# Designing a minibinder for coatomer subunit zeta

Our target is coatomer subunit zeta from Kickxellomycotina.

Target sequence: MVNLSLYTVRAIVMLDNEGNRLLAKYYSREQGTPMSHKTTKEQKRFESDLFSKTRKSTSEIILYEGQTVVFKYVNDVYFYLIGNPEENELLLSSVLNGLVEAISLLLKHNLDKRSLLDNLDMVVIALDEAIDDGIALETDPNVIASNVSKRGMDTIDVSLGDINEQSIMDAYKHVKDRINLALLR

Starting binder: GAEKRRIERLMNEMADIIQRFMERHKNADLRLFPAVLSKMTAKGRVIARFLEQVRALGIDLRDPAWLNVRRKSLEFLDFVDGFIERYQEAKRQ

Predicted complex (target, then binder):
Amino acid sequence: MVNLSLYTVRAIVMLDNEGNRLLAKYYSREQGTPMSHKTTKEQKRFESDLFSKTRKSTSEIILYEGQTVVFKYVNDVYFYLIGNPEENELLLSSVLNGLVEAISLLLKHNLDKRSLLDNLDMVVIALDEAIDDGIALETDPNVIASNVSKRGMDTIDVSLGDINEQSIMDAYKHVKDRINLALLR
Amino acid sequence: GAEKRRIERLMNEMADIIQRFMERHKNADLRLFPAVLSKMTAKGRVIARFLEQVRALGIDLRDPAWLNVRRKSLEFLDFVDGFIERYQEAKRQ
Repeated sequence: MVNLSLYTVRAIVMLDNEGNRLLAKYYSREQGTPMSHKTTKEQKRFESDLFSKTRKSTSEIILYEGQTVVFKYVNDVYFYLIGNPEENELLLSSVLNGLVEAISLLLKHNLDKRSLLDNLDMVVIALDEAIDDGIALETDPNVIASNVSKRGMDTIDVSLGDINEQSIMDAYKHVKDRINLALLR
Repeated sequence: GAEKRRIERLMNEMADIIQRFMERHKNADLRLFPAVLSKMTAKGRVIARFLEQVRALGIDLRDPAWLNVRRKSLEFLDFVDGFIERYQEAKRQ
């Protein structure tokens, strides 16, 4: 079945190589989704299960407890993106890969547990640029990283930030054309 | 039945998301133009993806039944175009 879905992401979870939480966001507004994993206890059990099932896996996708889970291991950090089982797995993978790559860029290609914990405020901003309350916003890692720089890193955006005004307007023009076409204008 | 009602709820939720976004940014600071336009463009991608998925289901968005989401999508474009125009006018001064 082709699924029409707005709330594509149920949670984003980052665990260290021992399965301990580094950062997690569970989004609660998914389309009447039961409030599973709403308590800290339920979340910790779920995260422990994810780590156990994925630690030795060569796959990057699992179906667990009726949810699609895409994941990526980078150095000593496991990244998990959880979506409803009706979601396009390619979209979920694109969101995760874009986010991980954006964080890597922001950490100057030094993504590990220590650098992530030392820069949690920046990582949280990156999460919010990629995912808005369970809605996928952006998958392009360069756009995510640029948006983080503009909002919180005054000293960075000027030197990278001849991403010129024209490029930003061109991106909007493409989106405008897509919307007009979808509305048959 | 239940599938049609689900689609109607999603359409109305998309319209509400658009309205809340426009209300949140109605007084956006022109000094932050690149960041604000980037966020508006990102929201536009969500809208575009949703509308494209609706079309892929064979739903005709010109049908009056879907006027709310269609109208809000057009209002979003006018909202962003207006933000761009205000920025360009401020630059000329």

All the structures and effects we discuss are computed predictions, plausible but untested by experiment.

## The target's helices and ends

We begin with Q88Y, in the binder's third helix, where the glutamine rests against target M169. Predicted affinity is essentially unchanged. The tyrosine keeps that contact and adds a hydrogen bond to target E165, but binder F33 lets go of target M169, so the changes may cancel. The starting sequence remains our working design.

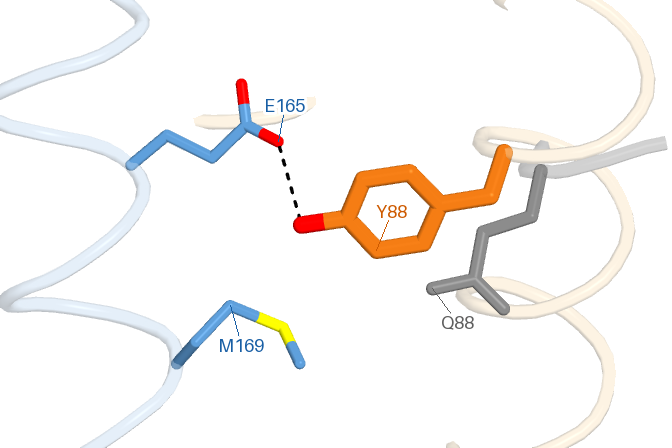
Q88Y beside target E165 and M169, with the old side chain in gray, the new one in orange and target residues in blue. The close-ups each come from a single predicted structure, whose polar contacts are dashed; the description keeps to bonds found in a majority of the models.

Next we pair S38N with V69L. Binder S38, in helix 2, hydrogen-bonds to target K150, while V69, in helix 3, has no lasting contact with the target. The pair is predicted to be tolerated, without benefit, and we leave it behind. The asparagine gives up the hydrogen bond and leans on target I168, perhaps an even trade.

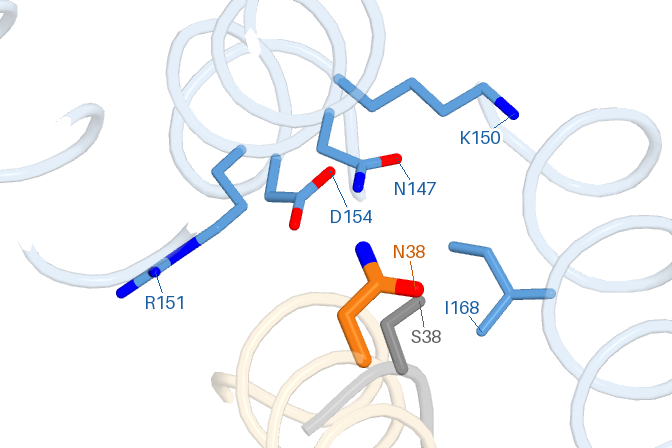
S38N among target N147, K150, R151, D154 and I168.

Now take L57A with R62D. Binder L57, in helix 2, touches target V2 and L4, and the loop residue R62 touches target L184. Predicted binding stays about level, so the working design stands. Both positions lose their contacts, which may be dispensable or offset by new salt bridges from binder R20 and R24 to target D133 and D132.

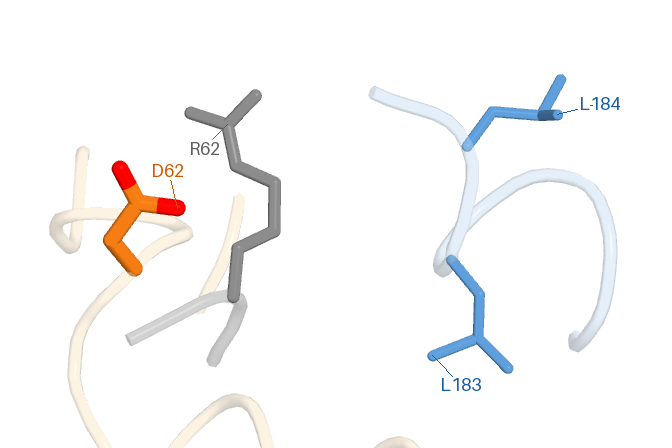
R62D near target L183 and L184.

## Around the target's D132, L137 and V175

K43M and Q53E both fall in helix 2. The lysine forms a salt bridge with target D132, and the glutamine grazes target N3, L4 and S5. Predicted affinity increases, and this becomes the working design. The methionine settles against target L137, the glutamate meets target V2 and L4, and binder R20 and R24 pair with target D133 and D132. Plausibly we gain a hydrophobic contact while arginine takes over the lysine's job, but we cannot credit either mutation alone.

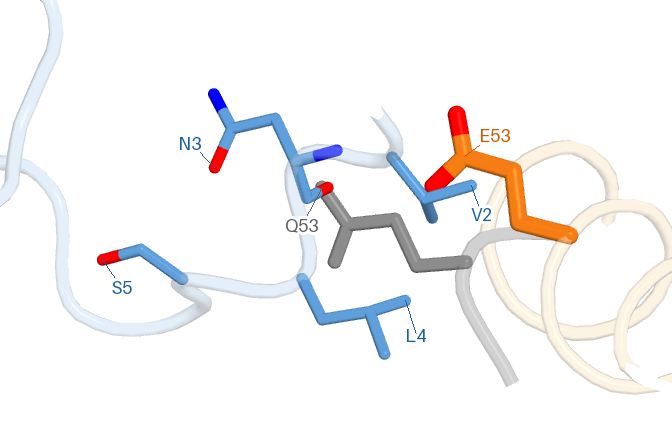
Q53E alongside target V2, N3, L4 and S5.

What about R20L with R24E, in helix 1? Binder R20 hydrogen-bonds to target Y7 and pairs with target D133, while R24 bridges to both of the target's aspartates, D132 and D133. These mutations are expected to reduce affinity, so we keep the arginines. The leucine finds no stable partner, and the glutamate puts negative charge beside target D132. Attraction has probably given way to repulsion.

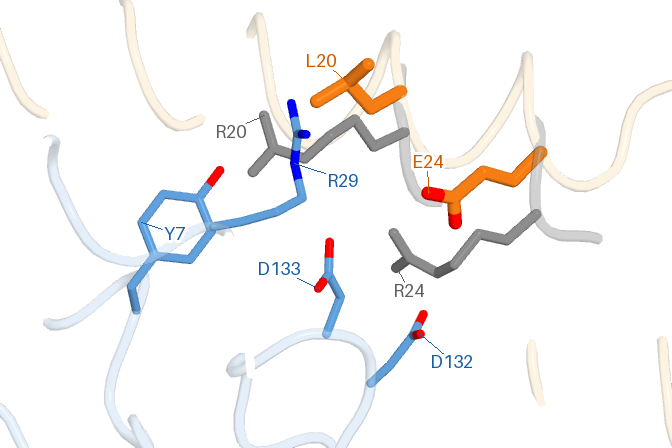
R20L and R24E with target Y7, R29, D132 and D133.

G44A adds a single methyl group to helix 2, where the glycine only brushes target V175 and I179. It is predicted to improve binding, and we carry it forward. The alanine now sits against target V175. It likely fills a small gap, and it may also steady the helix, since alanine favors that conformation more than glycine does.

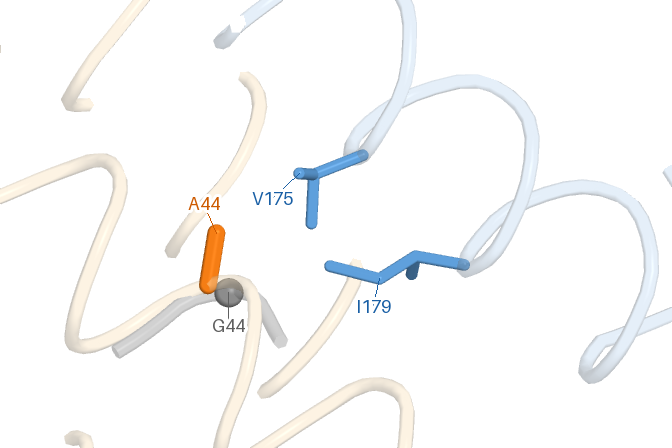
G44A facing target V175 and I179.

## Near the target's R151, L4 and Y172

Here are two loop mutations, L32D and D63N. Binder L32 makes glancing contact with target R151, and D63 has no regular partner on the target. Together they are expected to hurt, and we keep neither. The new aspartate only skims target R151, and the asparagine stays out of contact, so these side chains offer little explanation.

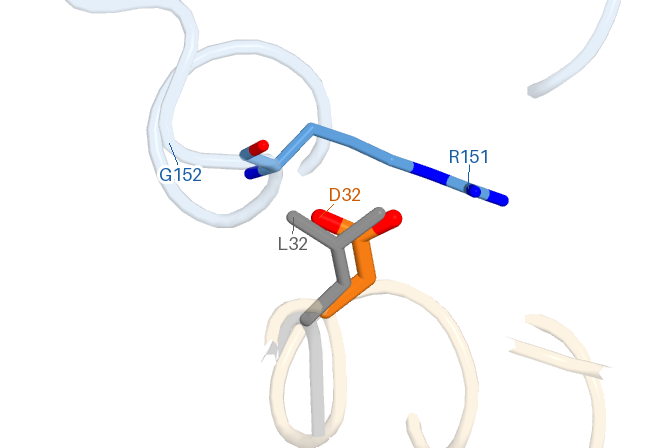
L32D, from the paired design, beside target R151 and G152.

Now consider L32D by itself, replacing that same leucine at the edge of target R151. Predicted affinity decreases again, so this mutation is enough to do harm, and the leucine stays. You might expect a salt bridge, but the aspartate merely grazes target R151 and G152. Perhaps a nonpolar side chain suits this loop better than a charge without a partner.

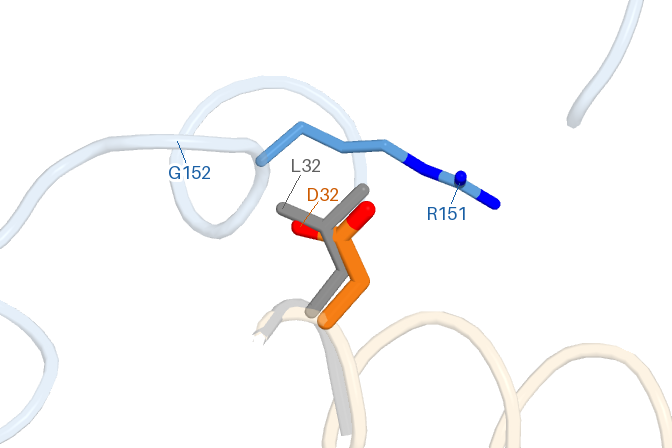
L32D alone, with target R151 and G152.

With E53T we return to helix 2, where the working design's glutamate lies against target L4. The mutation is predicted to impair binding and is set aside. The threonine touches both V2 and L4 on the target, so its contacts don't account for the loss. One possibility is that its branched side chain fits a helix less comfortably.

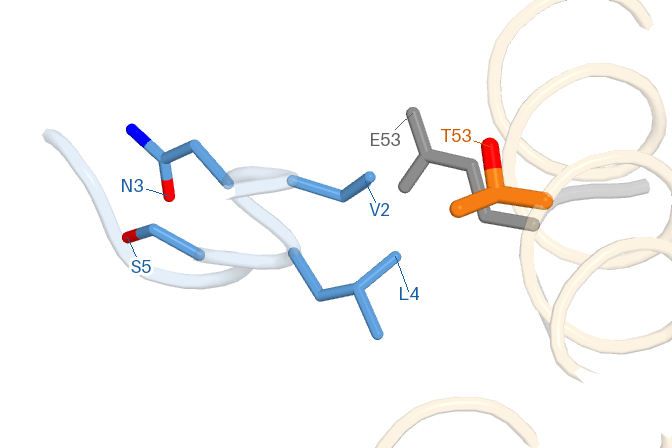
E53T next to target V2, N3, L4 and S5.

The next design combines R24G and L37Y. Binder R24 holds target D132 and D133, while L37, in helix 2, nestles among target I168, M169 and Y172. Predicted affinity decreases sharply, and we discard both mutations. The glycine loses the salt bridges and may loosen helix 1. The tyrosine keeps the leucine's neighbors, though its bulk could crowd them. We cannot separate the two effects.

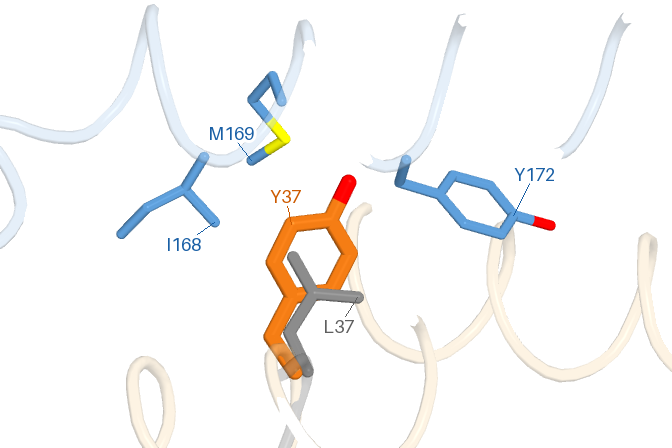
L37Y among target I168, M169 and Y172.

Suppose we combine L32R with L57A. The first leucine lightly touches target R151, and the second now rests on target V2. This design is predicted to be damaging, so both leucines remain. The arginine brings positive charge close to target R151, and the alanine loses contact. Since L57A appears in an earlier, neutral pair, suspicion falls on L32R. Neither charge seems to suit position 32.

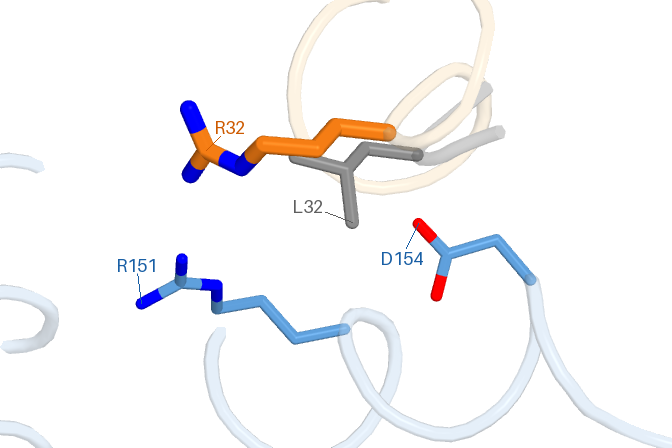
L32R near target R151 and D154.

## Along the target's C-terminal stretch

We come to M40R and L61P. Binder M40, in helix 2, makes no persistent contact with the target, and L61, in a loop, just reaches target L184. The combination is expected to enhance affinity, and both mutations join the working design. Neither new residue holds on to the target, although binder I17 now meets target L6 and Y7. The proline might stiffen the loop, or the arginine might favor the helix, but the cause is unresolved.

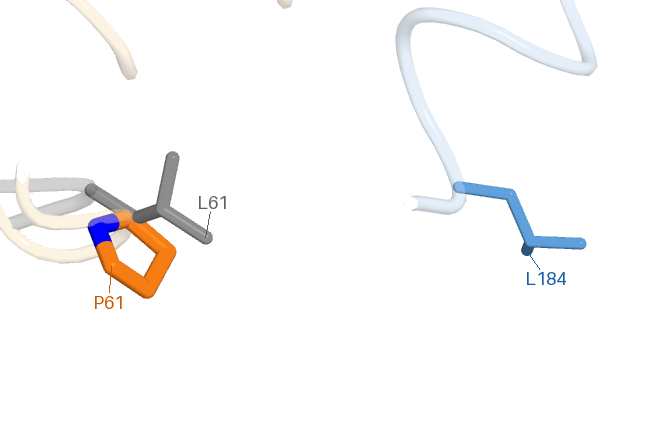
L61P with target L184.

V80F enlarges a helix 3 residue that sits against target Y172. This is expected to hurt binding, and we retain the valine. The phenylalanine still touches that tyrosine, but binder L37 loses its contact with it, and binder L77 loses its backbone hydrogen bond to it. The larger ring probably disturbs a site that several residues share.

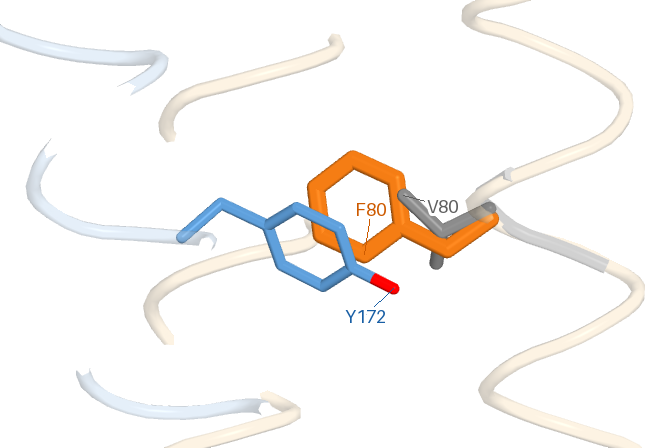
V80F against target Y172.

A35L lies early in helix 2, where the alanine contacts target K150 and R151. Predicted affinity decreases, leaving the working design as it is. The leucine touches target N147 and R151, and neither it nor binder P34 now rests on target K150. A small side chain may let this end of the helix approach more closely.

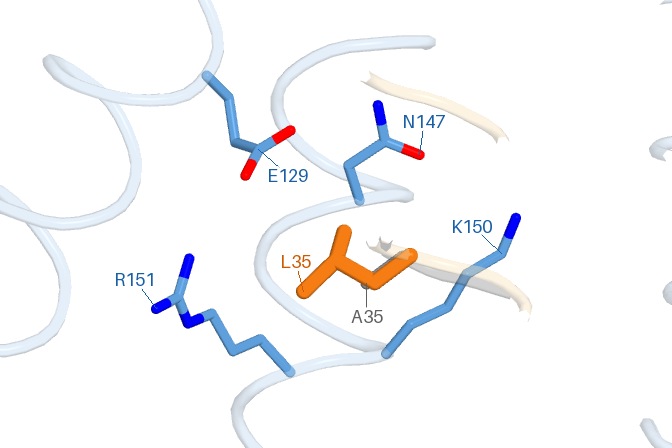
A35L amid target E129, N147, K150 and R151.

L51A with L57A trims two leucines in helix 2. Binder L51 leans on target L183, while L57 by now only brushes target M1. The pair is predicted to be tolerated, with no clear gain, and is not carried forward. Binder A51 grazes target A182 and L183, and A57 grazes target V2. New hydrogen bonds from binder E3 and R70 to the target's backbone may compensate for the lost packing.

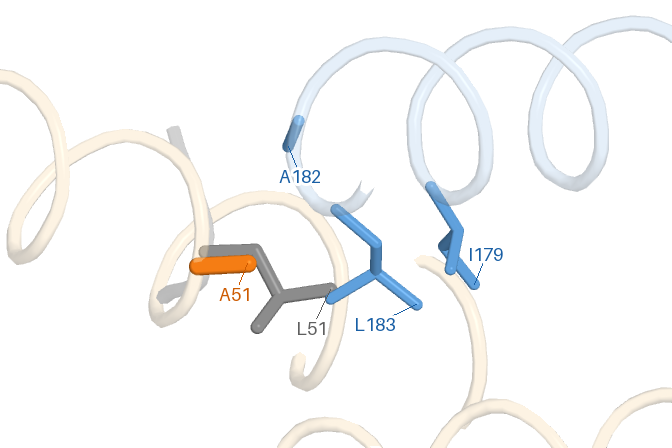
L51A near target I179, A182 and L183.

## The interface as a whole

The best design carries M40R, K43M, G44A, Q53E and L61P. Its predicted binding is far better than that of the starting design, and its interface is modelled with confidence.

Final binder: GAEKRRIERLMNEMADIIQRFMERHKNADLRLFPAVLSKRTAMARVIARFLEEVRALGIDPRDPAWLNVRRKSLEFLDFVDGFIERYQEAKRQ

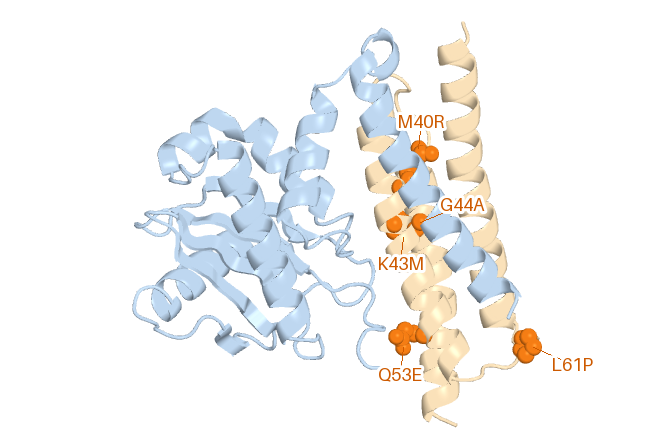
The final complex, with the target in pale blue, the binder in pale orange and the mutated side chains as orange spheres.

So what does this target want? The predictions favor a broad nonpolar face. Binder L37, T41, L77, V80 and I84 surround target Y172, and binder A44 meets target V175. Binder M43 and V46 cover target L137, while binder L10, I17 and F50 receive the target's N-terminal stretch around L4 and L6. Size matters on this face: alanine is preferred to glycine at 44 and to leucine at 35, and valine to phenylalanine at 80.

Around it, the predictions favor complementary charges. The best supported is binder R24 against target D132 and D133, although it only ever changes alongside another residue. The model also pairs binder K39, R45 and K91 with acidic target residues, and binder E52 and D81 with basic ones. At binder position 53, glutamate is preferred to threonine, while positions 51, 57 and 88 look more forgiving.

Finally, the predictions argue against either charge at binder position 32, against stripping positive charge from opposite the target's aspartate pair, and against adding bulk where a small side chain already fits.